# Design review: a minibinder for a Macrostomum lignano EF-hand protein

The target was an EF-hand domain-containing protein from Macrostomum lignano.

Target sequence: MTDSLTEEQVAECKEVFALFDKQGVGQVPTESLGRLLRALGYNPSNREVQEMINQVASESGDVIDFTTFSDLVGKRLSAVSTSEDTLEEAFRALDRQLTGRLKAADLRVLLTNMGECLTEEEVEEMMQEAQVGPKGEFDYREFTRLVLSK

Starting binder: SEIEELIREAQREARRVRGNPRGRLIAFLPFVLLLAAREAEEQGDEEKPEEQLELARSFLERLRSQ

All structures and changes in binding described here were computed, not measured.

## Trial 1: p.Leu33His + p.Ala36Met

This pair ranked far worse than the starting design, the initial reference. In the binder's second helix, Leu33 had rested against target Leu87, and Ala36 against target Ala90. The variant could not be placed reliably on the target. A polar ring on a hydrophobic surface or a long side chain in a tight space could each have been responsible.

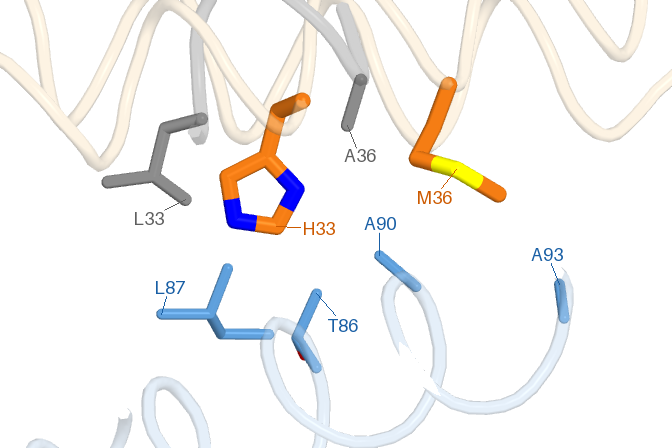
Binder p.Leu33His + p.Ala36Met near target Thr86, Leu87, Ala90 and Ala93, with old side chains gray, new ones orange and target residues blue. Only one of the repeated predictions is pictured each time, with dashes for its possible hydrogen bonds; the text follows the consensus of the predictions, so the two can differ.

## Trial 2: p.Arg15Tyr + p.Arg62Gln

Predicted binding was essentially unchanged, and the reference stayed. Arg15, in the binder's first helix, had formed a salt bridge with target Glu122 and a hydrogen bond to the target's Cys117 backbone. Arg62, in the third helix, had only grazed target Val147. Neither replacement held a lasting contact, and binder Arg18 lost its salt bridge to target Glu125. These polar links may therefore have contributed little.

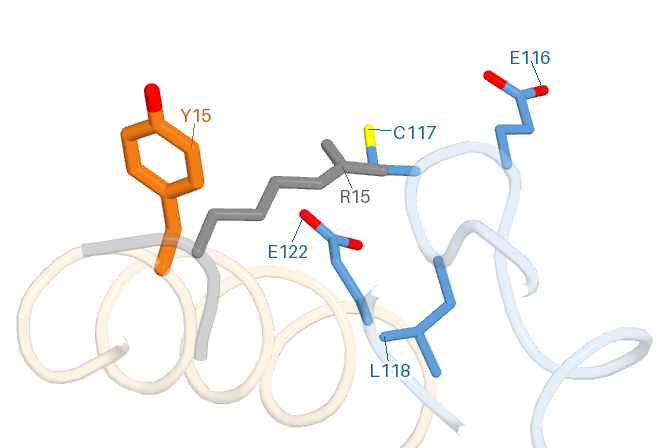
Binder p.Arg15Tyr near target Glu116, Cys117, Leu118 and Glu122.

## Trial 3: p.Leu35Ile

The mutation ranked level with the reference and was not kept. Binder Leu35, in the second helix, had touched target Leu94 and Met114. Isoleucine retained Met114 but exchanged Leu94 for Leu110, plausibly an even trade of hydrophobic partners.

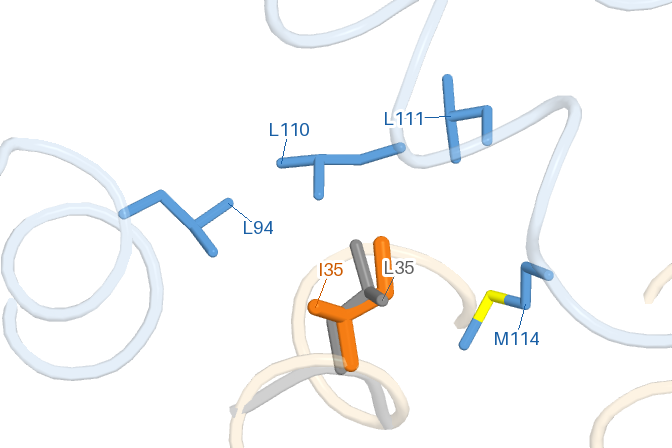
Binder p.Leu35Ile near target Leu94, Leu110, Leu111 and Met114.

## Trial 4: p.Phe31Trp

Predicted affinity fell. Phe31, in the binder's second helix, had sat among target Leu111, Met114, Leu118 and Met126. Tryptophan reached target Cys117 but gave up Met126, while binder Gln11 lost target Leu118. The larger ring probably fitted this hollow less well.

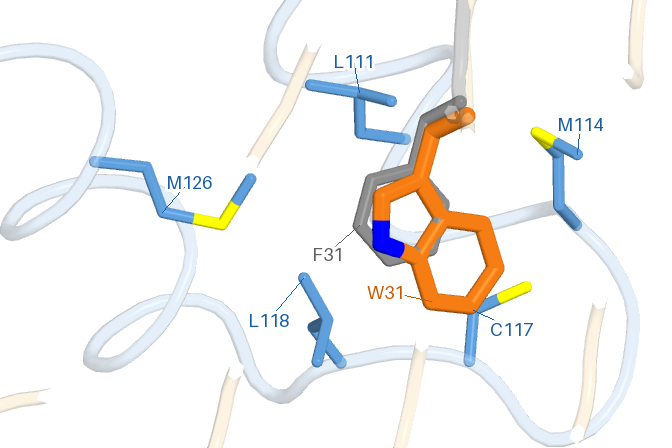
Binder p.Phe31Trp near target Leu111, Met114, Cys117, Leu118 and Met126.

## Trial 5: p.Gln11Val + p.Arg24Ser

Predicted binding was improved, and the variant became the reference. In the binder's first helix, Gln11 had touched target Leu118; valine added target Cys117, putting a nonpolar group against a nonpolar patch. In the second helix, Arg24 had lain along target Glu125 and formed a salt bridge with Glu129. Serine instead hydrogen-bonded to Glu129 and touched target Met126.

Binder Ala14 and Arg15 also met Leu118, and the binder's Gly19 backbone bonded to Glu129, although Arg15 lost its bond to Cys117. Shorter side chains may have allowed a closer approach, but neither mutation could be credited alone.

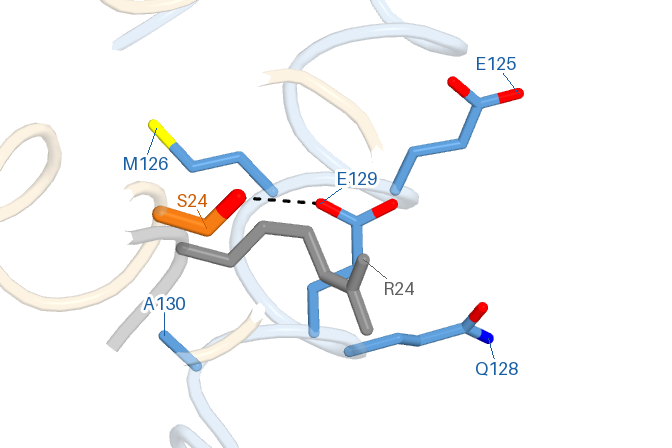
Binder p.Arg24Ser near target Glu125, Met126, Gln128, Glu129 and Ala130.

## Trial 6: p.Leu33Phe + p.Ala36Val

This variant was far inferior by the score. Binder Phe33 kept target Leu87 and added Ala90, while binder Val36 extended from Ala90 to target Ala93 and Leu94. Elsewhere, binder Phe31 lost target Met126 and binder Leu55 lost target Ser83. The added bulk may have disturbed the seating of the second helix despite the local gains.

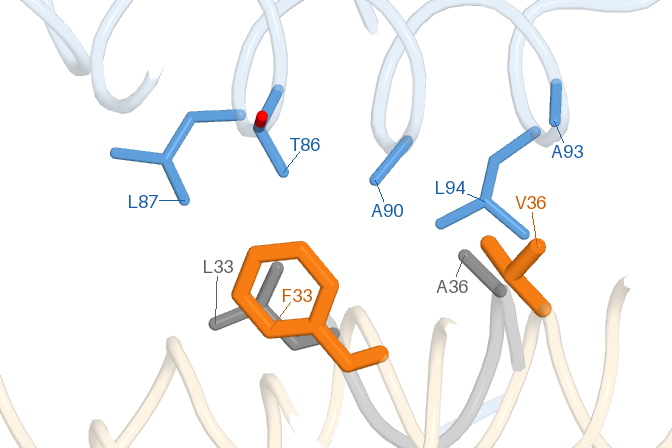
Binder p.Leu33Phe + p.Ala36Val near target Thr86, Leu87, Ala90, Ala93 and Leu94.

## Trial 7: p.Ser24Lys

Lysine ranked worse than the reference's serine. It lay along target Glu125 and Glu129 and hydrogen-bonded to Gln128, but lacked serine's bond to Glu129 and contact with Met126. Binder Ala14, Arg15 and Gly19 lost the contacts gained in trial 5. Since the original arginine had also lacked them, a short side chain seemed more useful here than a positive charge, even beside acidic residues.

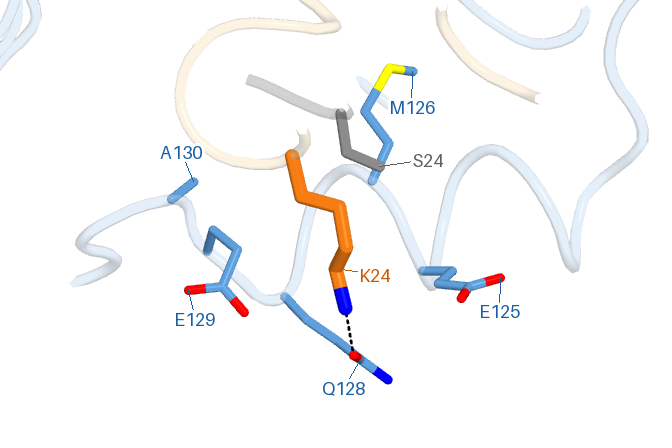
Binder p.Ser24Lys near target Glu125, Met126, Gln128, Glu129 and Ala130.

## Trial 8: p.Ala14Glu + p.Leu55Ile

Predicted binding was greatly reduced. Ala14, in the binder's first helix, had touched target Leu118, and Leu55, in the third, had touched target Ser83 and Thr86. No dependable binding pose emerged. A charge against Leu118 was a plausible cause, but so was the altered branching at position 55.

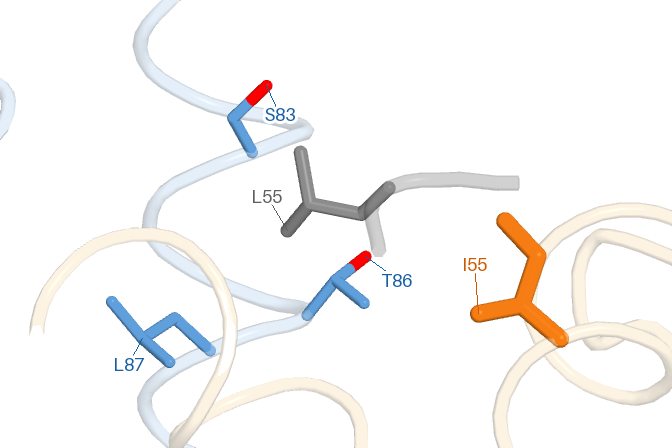
Binder p.Leu55Ile near target Ser83, Thr86 and Leu87, with the variant overlaid on the earlier design's pose.

## Trial 9: p.Pro21Lys + p.Leu25Phe

Predicted affinity dropped with these mutations near the start of the binder's second helix. Pro21 had brushed target Glu129 and Ala130, and lysine brushed only Glu129. Phe25 had the same target partners as leucine: Ala130, Phe143 and Val147. Contacts elsewhere were both gained and lost, leaving no clear explanation.

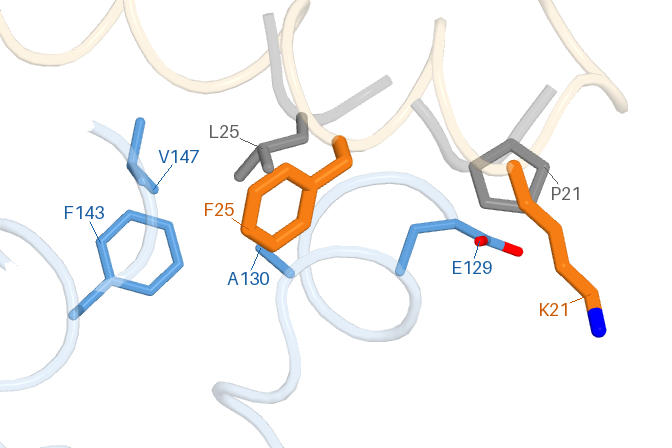
Binder p.Pro21Lys + p.Leu25Phe near target Glu129, Ala130, Phe143 and Val147.

## Trial 10: p.Leu33Phe + p.Leu55Ile

The combination ranked far worse than the reference. Binder Phe33 spread from target Leu87 to Ala90 and Phe91, while binder Ile55 left target Ser83 and Thr86 and only skimmed Ala90. The binder shifted, separating its Leu35 from target Met114 and its Ala36 from Ala90. Crowding was a possible cause. Both mutations had appeared in earlier unfavorable pairs, but neither was tested alone.

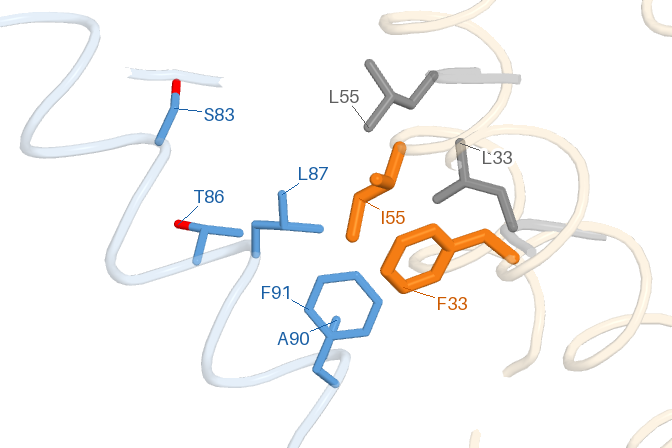
Binder p.Leu33Phe + p.Leu55Ile near target Ser83, Thr86, Leu87, Ala90 and Phe91.

## Trial 11: p.Val32Ile

Predicted affinity rose, and the mutation was carried forward. Val32, in the middle of the binder's second helix, had contacted target Ala90 and Phe91. Isoleucine kept both and reached target Leu94. Its extra carbon probably filled spare hydrophobic space without displacing its neighbors.

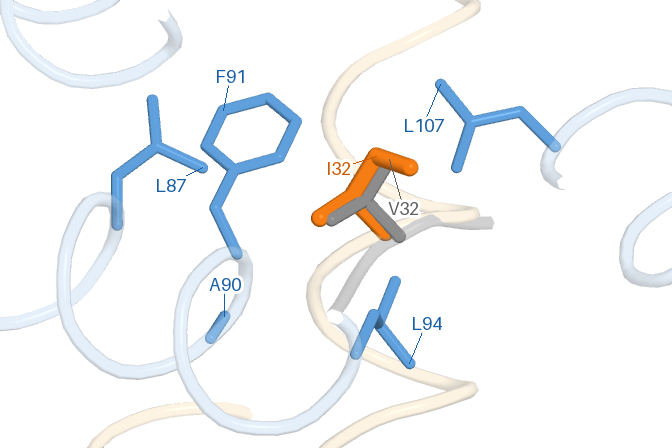
Binder p.Val32Ile near target Leu87, Ala90, Phe91, Leu94 and Leu107.

## Trial 12: p.Ile7Arg + p.Leu25Ile

The pair was superior by the score and became the reference. Ile7, in the binder's first helix, had touched target Met114. Arginine kept that contact, lay against target Glu116 and hydrogen-bonded to the backbone of both, while binder Arg38 lost its own bond to Met114. Binder Ile25 retained target Ala130 and Val147 but lost Phe143. Arginine suits exposed backbone carbonyls in a loop and may explain the gain, though its effect was not isolated.

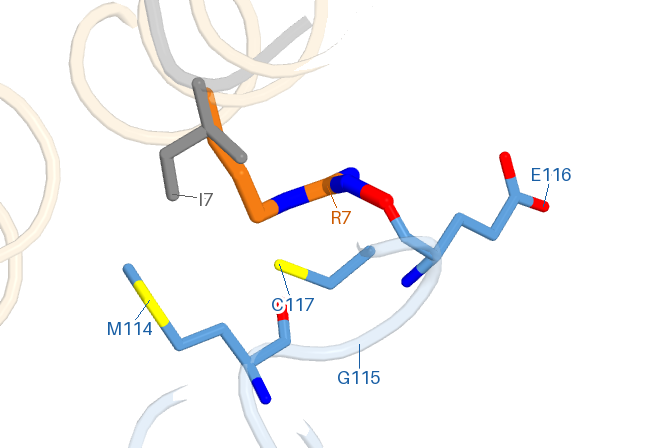
Binder p.Ile7Arg near target Met114, Gly115, Glu116 and Cys117.

## Trial 13: p.Phe28Glu

Predicted affinity fell sharply. From the binder's second helix, Phe28 had filled a target pocket lined by Phe91, Leu107, Leu111, Met126, Met127, Val132 and Phe143. Glutamate kept only Met126. The mutation probably both emptied the pocket and brought a charge into nonpolar surroundings.

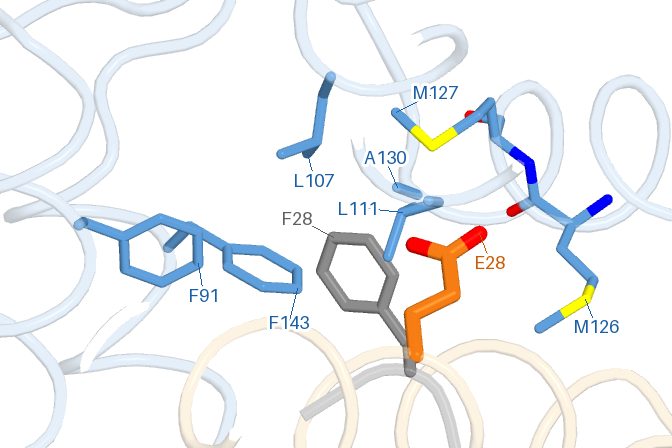
Binder p.Phe28Glu near target Phe91, Leu107, Leu111, Met126, Met127, Ala130 and Phe143.

## Trial 14: p.Leu35Ile

Against the updated reference, this mutation ranked worse. Binder Leu35 now touched target Leu110 as well as Leu94 and Met114, so isoleucine lost Leu94 without the new partner it had found in trial 3. Binder Phe28 also lost target Leu107 and Met127. A once neutral swap had apparently become costly as the surrounding fit changed.

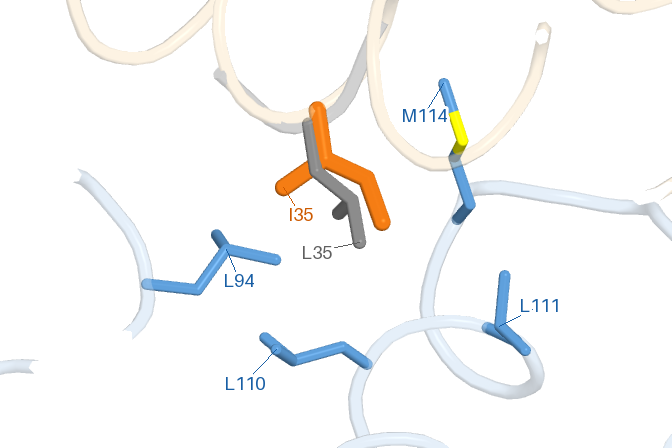
Binder p.Leu35Ile near target Leu94, Leu110, Leu111 and Met114.

## Trial 15: p.Ala27Ser + p.Leu34Asn

A large reduction in predicted binding followed, and the variant had no reliable placement. In the binder's second helix, Ala27 had only grazed target Met126, and Leu34 target Met114. Such light contacts did not explain the result. The polar replacements, both less favorable to helices, may have weakened the binder's own fold.

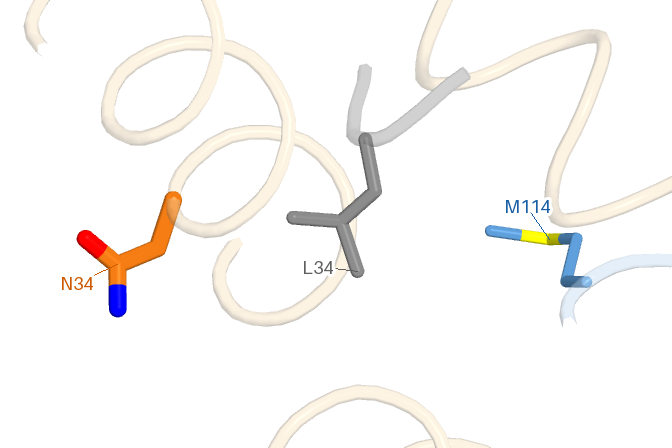
Binder p.Leu34Asn near target Met114, with the variant overlaid on the earlier design's pose.

## Trial 16: p.Gln52Phe + p.Ser65Asn

These mutations in the binder's third helix were inferior by the score. Gln52 had lightly touched target Thr86 and Ala90; phenylalanine pressed against both and against Glu89. Position 65 had no lasting target contact before or after. In the first helix, binder Ala14 and Arg15 lost target Leu118, which may have outweighed the ring's new contacts.

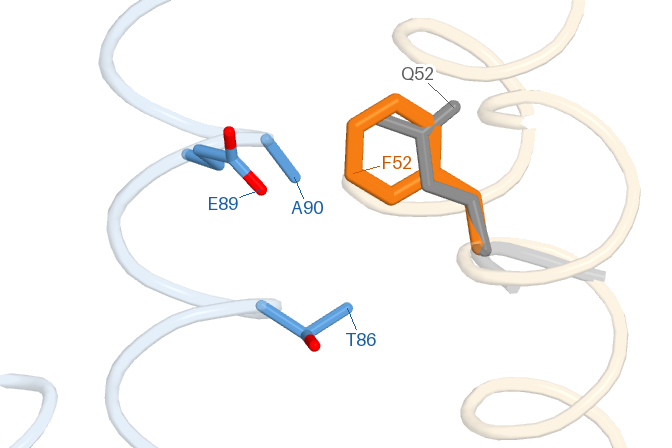
Binder p.Gln52Phe near target Thr86, Glu89 and Ala90.

## The final design

The reference from trial 12 was the best overall. It carried p.Ile7Arg + p.Gln11Val + p.Arg24Ser + p.Leu25Ile + p.Val32Ile, ranked far better than the starting design and had a confidently predicted interface.

Final binder: SEIEELRREAVREARRVRGNPRGSIIAFLPFILLLAAREAEEQGDEEKPEEQLELARSFLERLRSQ

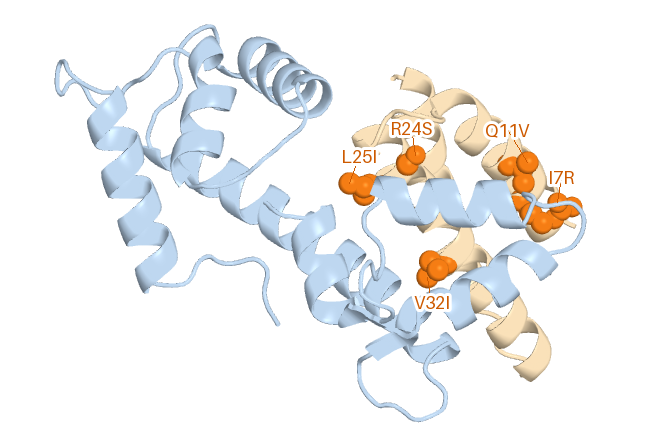
The final complex, with the target pale blue, the binder pale orange and side chains that differ from the start as orange spheres.

## What the predictions favored

The predictions favored a closely fitted hydrophobic face on the binder's second helix. Phe28 filled the pocket around target Phe91, Leu107 and Phe143, and Phe31 lay between target Met114, Leu118 and Met126. Isoleucine at binder position 32 and leucine at 35 both reached target Leu94. The best design also kept binder Leu33 and a small Ala36 against target Leu87 and Ala90.

Around that core, the favored binder had small nonpolar Val11 and Ala14 against target Leu118, a short Ser24 hydrogen-bonding to target Glu129, and Arg7 reaching the backbone of target Met114 and Glu116. Val11, Arg7 and the accompanying Ile25 were supported only as parts of pairs.

The single binder mutations to avoid were glutamate at 28, tryptophan at 31, lysine at 24 and, in the final setting, isoleucine at 35. Paired trials also warned against bulk at 33, 36 and 52, charge at 14, isoleucine at 55 and polar residues at 27 and 34. Salt bridges at the rim appeared dispensable where tested, and extra local contacts did not improve predicted binding when the surrounding fit suffered.